# Nanobody mutations at the interface with an Actinomadura anti-sigma factor antagonist

The target is an anti-sigma factor antagonist from Actinomadura, possibly a single domain of it. The site spans an N-terminal strand, a neighbouring helix and nearby loops.

Target: MTSADRPAPPTGLSRERRPGATVVALRGELDMATAPALREALRIALRDPGALVVIDLADVTFCDASGLALLVGTRRRTEREGAAVVLAAPRPHLARLLEISGLDRYFSVHRTVEAAGLAGPGGGSAAA

Starting nanobody: QVQLVESGGGSVQPGESLRLSCQASGRLSSLNQVAWYRQAPGKQRELVARIKSDGRTNYGDSAWGRFTISRDNTRNTVYLQMTSLNVEDTAVYYCNGINMNRGRDIIINMYWGRGTQVTVSS

Computed backbone of the complex, before any changes:
């Protein structure tokens, strides 16, 4: 199987610890159907999160109000443990939803995981 | 990749019993947990019951005392035995499986069935 023929990964998440950040990549739909199970998966993935968590949204294919609530709740929980939370790589639909809801001012949102890791905790506009 | 197929849904009267089945296409033992969720129209999907690979079970508040989750690894099937059904149990019931690889990095893969309708009405 070549990389061009690789099947799409299942819904879920992947957590990778990097120098200076924990990266959690979400996959699939964030909605009323998936949010309760994803919330539990995020609790597991974000134990001892370090100083910075990057939520990588590149593979999030759909998000509604329940999905946004999942992201907000995840930030609140993780910040109580002393870690900043930033978002990276939302697809255009999700980026627009963050803007319309005003959550692009609540979250620090970056084009790439690399940019999010360099910007660090701080919220709002990162250096371009 | 694991496929999950639910069956056993249907229409019953209050007080009756129903058994749901969730059959896995791969080895059931490869899943760290299997759970039943349910969703009524307009509501968020909620946990009904889960069974972990070590046999431990957990039940959602709506199911406690009335429902039993069990697994049969030989048949690659997880069951939900539902008793004392009432109208509030009307929903689509979904099987959920989680495969988890742990280590320095974590990978969690979730698999969902397409659901089976349970309707409780007089």
């Amino acid at each position: 199987m070549t990389s061009a023929d690789r099947p799409a990964p299942p819904t879920g998440l992947s957590r990778e610890r990097r120098p200076g950040a924990t990266v959690v990549a979400l996959r699939g739909e964030l909605d009323m159907a998936t949010a309760p199970a994803l919330r539990e998966a995020l609790r597991i993935a974000l134990r001892d999160p370090g100083a910075l968590v990057v939520i990588d949204l590149a593979d999030v294919t759909f998000c509604d109000a329940s999905g946004l609530a999942l992201l907000v709740g995840t930030r609140r929980r993780t910040e109580r443990e002393g870690a900043a939370v930033v978002l990276a790589a939302p697809r255009p639909h999700l980026a627009r939803l963050l803007e319309i809801s005003g959550l692009d001012r609540y979250f620090s949102v970056h084009r790439t995981v690399e940019a999010a890791g360099l910007a660090g905790p701080g919220g709002g506009s990162a250096a371009a | 990749q694991v496929q999950l197929v639910e069956s056993g849904g249907g229409s019953v009267q209050p007080g009756e019993s129903l058994r749901l089945s969730c059959q896995a296409s791969g080895r059931l033992s490869s899943l760290n947990q299997v759970a039943w969720y349910r969703q009524a129209p307009g509501k968020q999907r909620e946990l009904v019951a889960r069974i972990k690979s070590d046999g431990r079970t957990n039940y959602g508040d709506s199911a406690w005392g009335r429902f039993t989750i069990s697994r049969d690894n030989t048949r690659n099937t997880v069951y939900l035995q539902m008793t004392s059904l009432n109208v509030e149990d009307t929903a689509v019931y979904y099987c959920n499986g989680i495969n988890m690889n742990r280590g320095r990095d974590i990978i969690i893969n979730m698999y969902w069935g397409r659901g089976t309708q349970v309707t409780v009405s007089s």

Numbering is sequential along each chain and follows no antibody scheme. All structures and binding effects are predictions from modelled interfaces, not measurements.

Initially, the binder's CDR3 pairs backbone to backbone with target T11, L13 and R15, while its framework rests against target M32, A33, P36 and A37. Each variant is made from and compared with the reference, the best design so far.

## 1. I108P

I108P is predicted to bind far more weakly. Binder I108, in CDR3, packs against target L13 and A41, and its backbone hydrogen-bonds to L13 and R27. The variant yields no reliable pose. Proline lacks a backbone NH and probably disrupts the strand pairing.

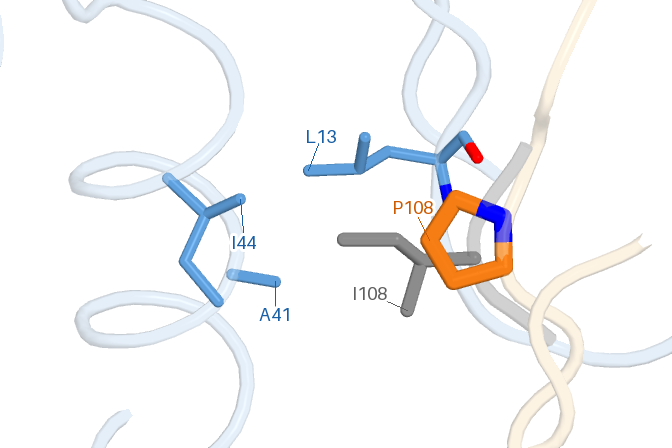
I108P overlaid on the reference pose near target L13, A41 and I44, with the old side chain gray, the new one orange and target residues blue. Here and below, any dashes link polar atoms that lie close in one sampled model; only those that persist from model to model count as bonds in the text.

## 2. R102Y

R102Y gives a predicted loss. Binder R102, in CDR3, lies near the like-charged target R47, whereas tyrosine only grazes target I44. Removing a repulsion would ordinarily help, so the contacts do not explain this result.

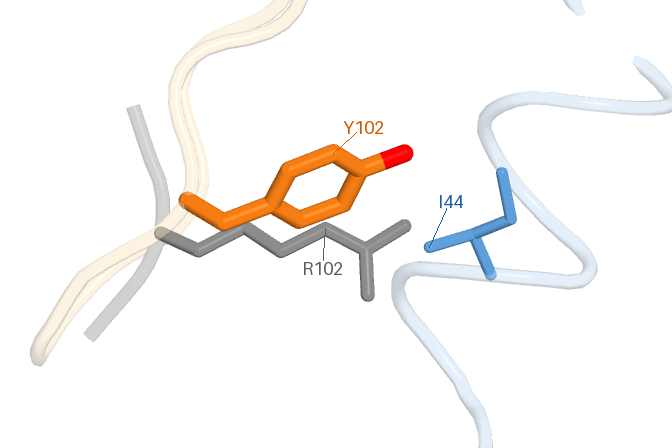
R102Y beside target I44.

## 3. Y111E

With Y111E, binding is less likely, by the model. The binder's CDR3 tyrosine rests on target P10, but glutamate makes no lasting contact. Aromatic rings stack well on proline, and losing that surface plausibly accounts for the decline.

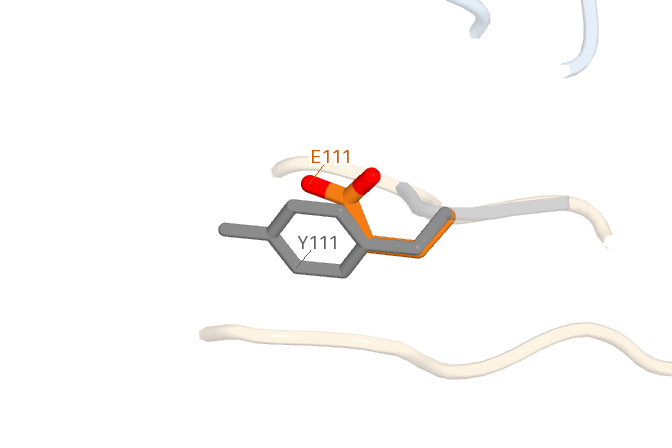
Y111E with the reference binder overlaid on the new pose, and no target residue near enough to draw.

## 4. I108T

I108T brings a large predicted loss. Threonine retains the backbone bonds and the contacts with target L13 and A41, although binder W112 loses target A37. A smaller, more polar side chain probably suits this hydrophobic patch poorly.

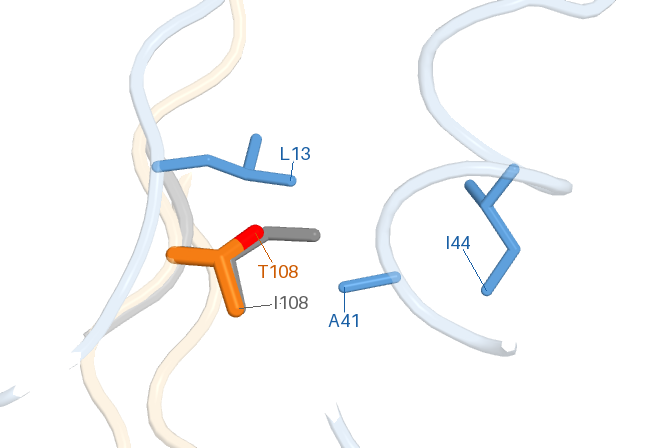
I108T among target L13, A41 and I44.

## 5. I106R/I108L/Y111F

I106R/I108L/Y111F is predicted to bind much more weakly. Binder R106 keeps its backbone bond to target R15 but replaces packing with charge repulsion. L108 contacts target L13 and I44, losing A41 and both backbone bonds, and F111 only brushes target P10. Binder R104 and D105 also lose hydrogen bonds to target R15 and R17. The strand pairing appears to loosen, but no single mutation can be blamed.

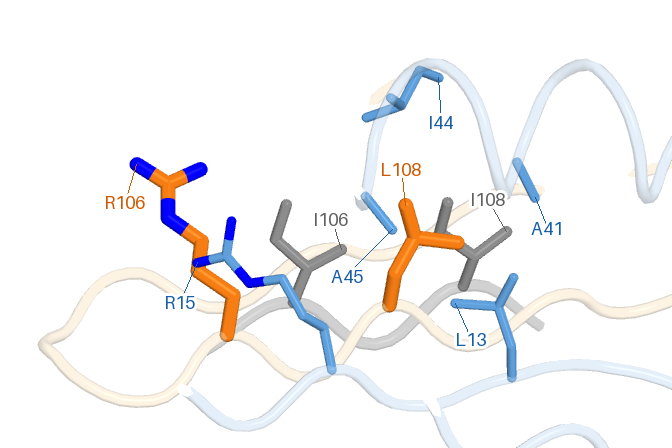
I108L and I106R near target L13, R15, A41, I44 and A45.

## 6. N109M

The model makes N109M far less likely to bind. Binder N109, in CDR3, packs against target P10 and hydrogen-bonds to R27. Methionine loses that bond and only skims target P10 and T11, suggesting that the arginine needs a polar partner.

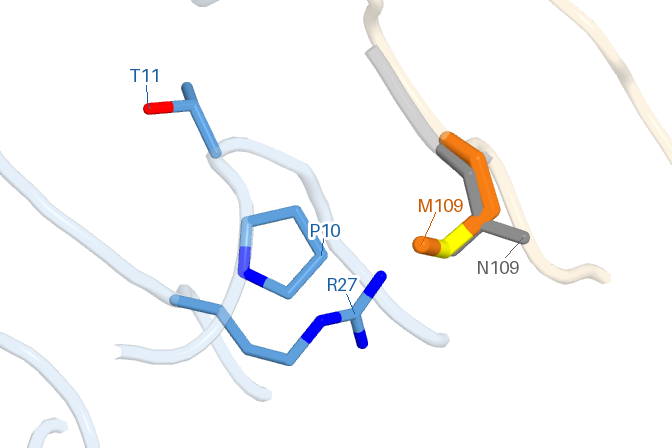
N109M near target P10, T11 and R27.

## 7. N109D

N109D produces a large predicted gain. Aspartate preserves the packing against target P10 and turns the hydrogen bond with R27 into a salt bridge. It has nearly the shape of asparagine, so the added negative charge is the likely cause. This variant becomes the reference.

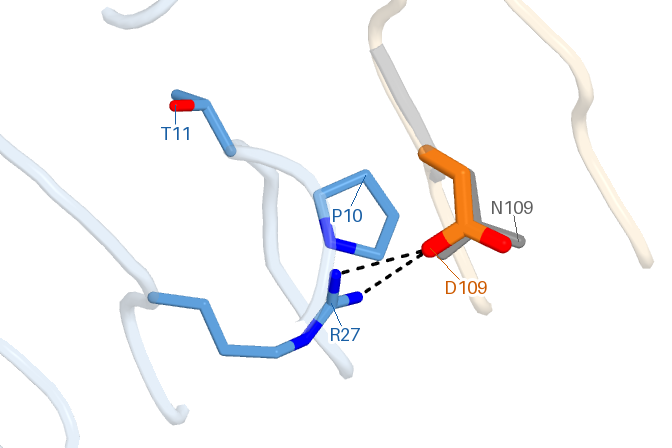
N109D near target P10, T11 and R27.

## 8. I98M

I98M is predicted to bind more tightly. Binder I98, at the start of CDR3, has no persistent contact, whereas the longer, flexible methionine reaches target E40. Binder R50 also gains E40, and I108 gains target I44, suggesting a closer fit against the helix. The reference now carries I98M/N109D.

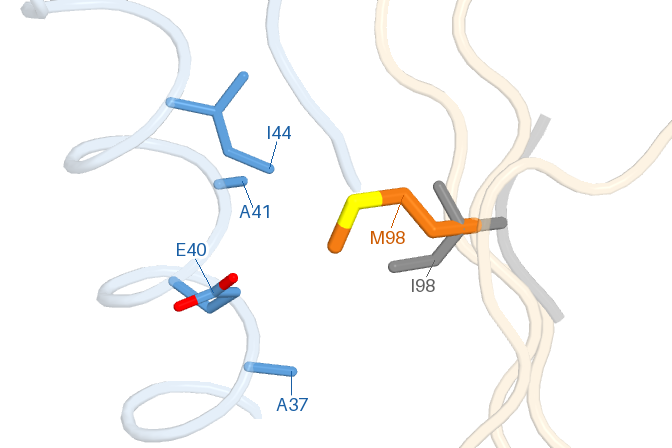
I98M beside target A37, E40, A41 and I44.

## 9. M110Y

A large predicted loss follows M110Y. Binder M110, in CDR3, bonds backbone to backbone with target T11 and packs against T11, A37 and L38. The model cannot place the variant with confidence. A rigid, bulky ring may not fit between the strand and the helix.

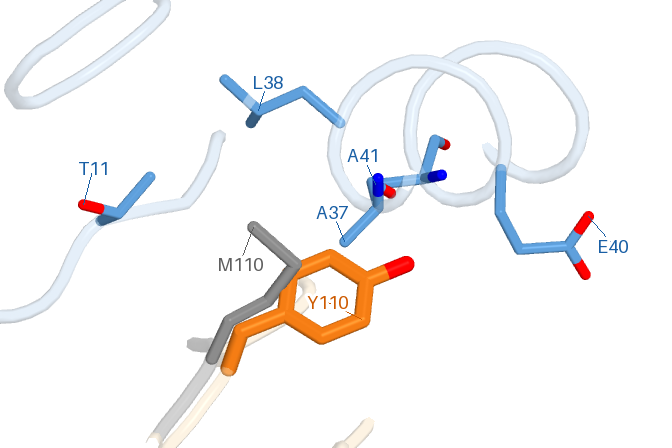
M110Y overlaid on the reference pose near target T11, A37, L38, E40 and A41.

## 10. I108E

I108E is much less likely to bind, by the model. In the reference, binder I108 sits against target L13, A41 and I44; with glutamate, no dependable pose emerges. Burying a charge among these nonpolar residues is probably costly, consistent with the result for threonine.

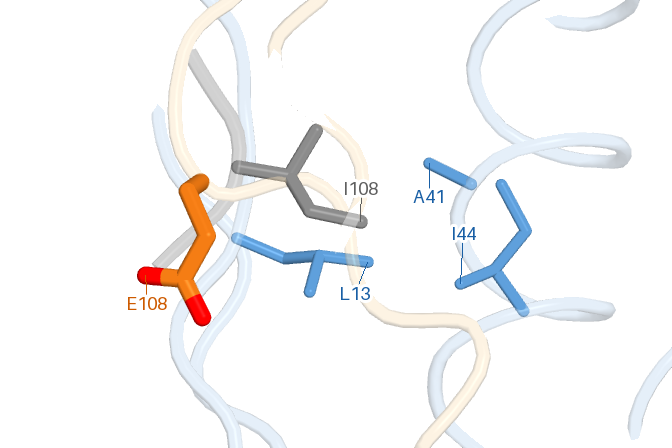
I108E overlaid on the reference pose near target L13, A41 and I44.

## 11. D109K

For D109K, the prediction is weaker binding. Lysine gives up the salt bridge to target R27 and the packing on P10, making only marginal contact with T11. Binder I108 also loses its backbone bond to R27. A positive charge presumably makes a poor neighbour for this arginine.

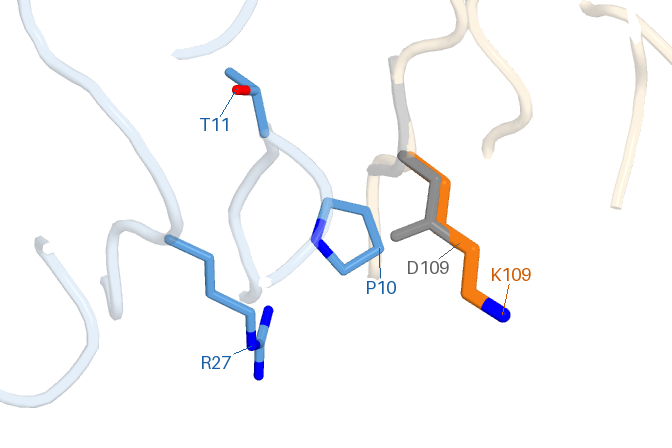
D109K near target P10, T11 and R27.

## 12. I106Y/I108M/D109S

I106Y/I108M/D109S shows a large predicted loss. Binder Y106 adds contacts with target I44 and A45, and M108 retains those of isoleucine. S109 loses target P10 and offers R27 only a hydrogen bond. Binder R45 and D105 lose their bonds to the backbone of target M32 and R17. The missing salt bridge may contribute, but the mutations are not separated.

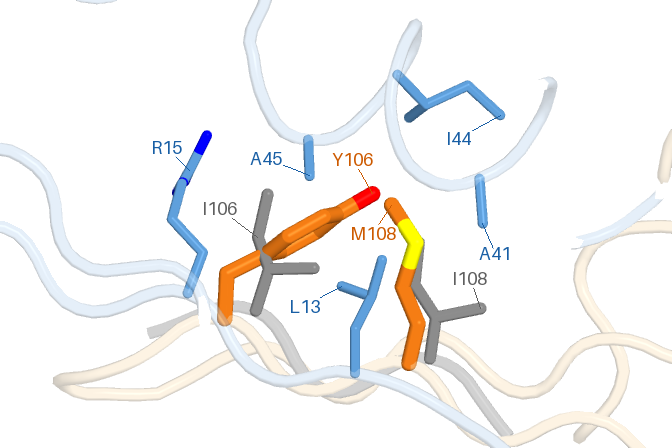
I108M and I106Y near target L13, R15, A41, I44 and A45.

## 13. R50Y/D109E/Y111L

R50Y/D109E/Y111L is far less likely to bind, by the model. It replaces the binder residues contacting target E40 (R50, in CDR2), R27 (D109) and P10 (D109 and Y111). Although glutamate preserves the negative charge, no trustworthy pose results, so the contacts cannot identify the cause.

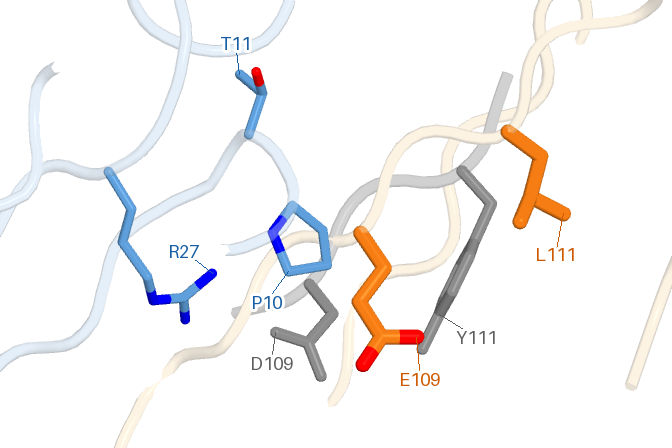
D109E and Y111L near target P10, T11 and R27.

## 14. M98I/I108F/D109N

M98I/I108F/D109N is predicted to bind far more weakly. Binder I98 loses target E40 and just grazes A37, while N109 loses P10 and keeps only a hydrogen bond to R27. F108 retains its backbone bonds and adds target G12, A37 and L38, but loses I44. Binder Q44, R45 and R50 lose target P36, M32 and E40, respectively. Reversing both earlier gains probably matters, which leaves the effect of phenylalanine uncertain.

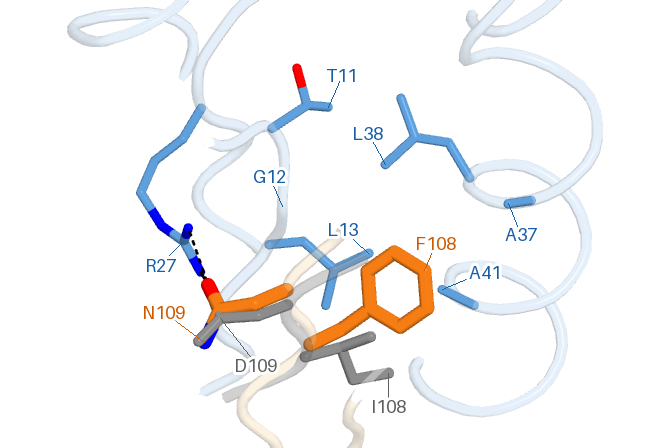
I108F and D109N near target T11, G12, L13, R27, A37, L38 and A41.

## 15. D105I/I106L/M110L

D105I/I106L/M110L yields a predicted gain. Binder I105 still packs against target E16 but loses the hydrogen bond to R17. L106 keeps its contacts with target R15 and adds A45, L110 preserves those of methionine, and M98 gains target I44. Extra nonpolar packing and removal of an acid beside E16 may both help, though no mutation can be credited alone. This variant becomes the reference.

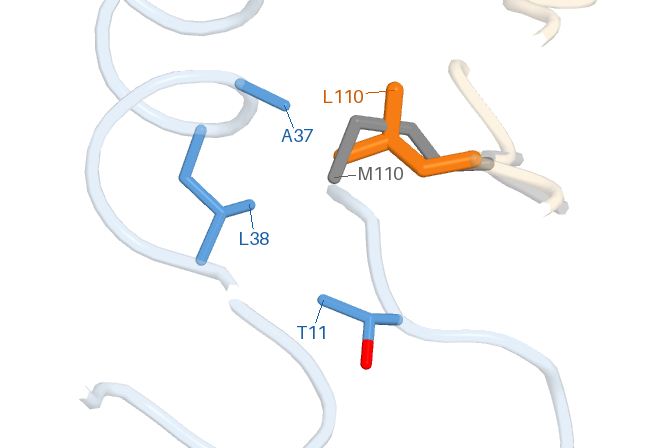
M110L beside target T11, A37 and L38.

## Final design

The best design carries I98M/D105I/I106L/N109D/M110L. It is predicted to bind far more tightly than the starting nanobody, and its modelled interface is confident.

Final nanobody: QVQLVESGGGSVQPGESLRLSCQASGRLSSLNQVAWYRQAPGKQRELVARIKSDGRTNYGDSAWGRFTISRDNTRNTVYLQMTSLNVEDTAVYYCNGMNMNRGRILIIDLYWGRGTQVTVSS

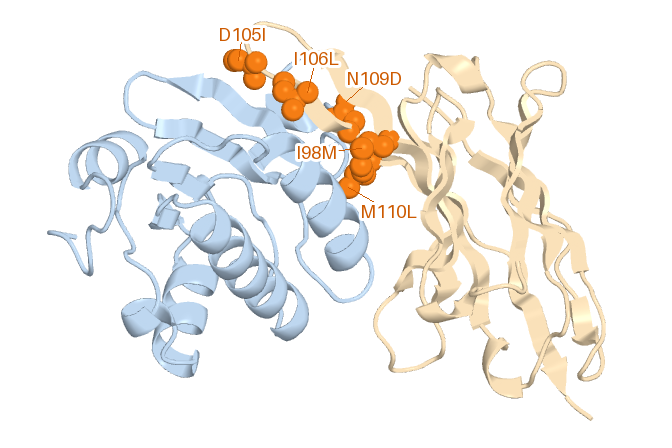
The final complex, with the target pale blue, the binder pale orange and side chains that differ from the start as orange spheres.

## What the target wants

The predictions favor a CDR3 whose backbone at 106, 108 and 110 pairs with target R15, L13 and T11, with aliphatic side chains facing the helix. At binder 108, isoleucine is preferred over proline, threonine and glutamate; larger hydrophobics and leucine appear only in losing combinations. Position 110 accepts methionine or leucine, but tyrosine is disfavored.

The clearest predicted gain comes from aspartate at binder 109, opposite target R27, where methionine and lysine are best avoided. Methionine at 98 reaches the helix, and tyrosine at 111 covers target P10. I105, L106 and L110 are supported only as a set. The model also favors keeping binder R102 over tyrosine, for unclear reasons. Binder R50 forms a salt bridge with target E40 in the final complex, and framework Y37, Q44, R45 and W112 complete the interface, though none is tested alone.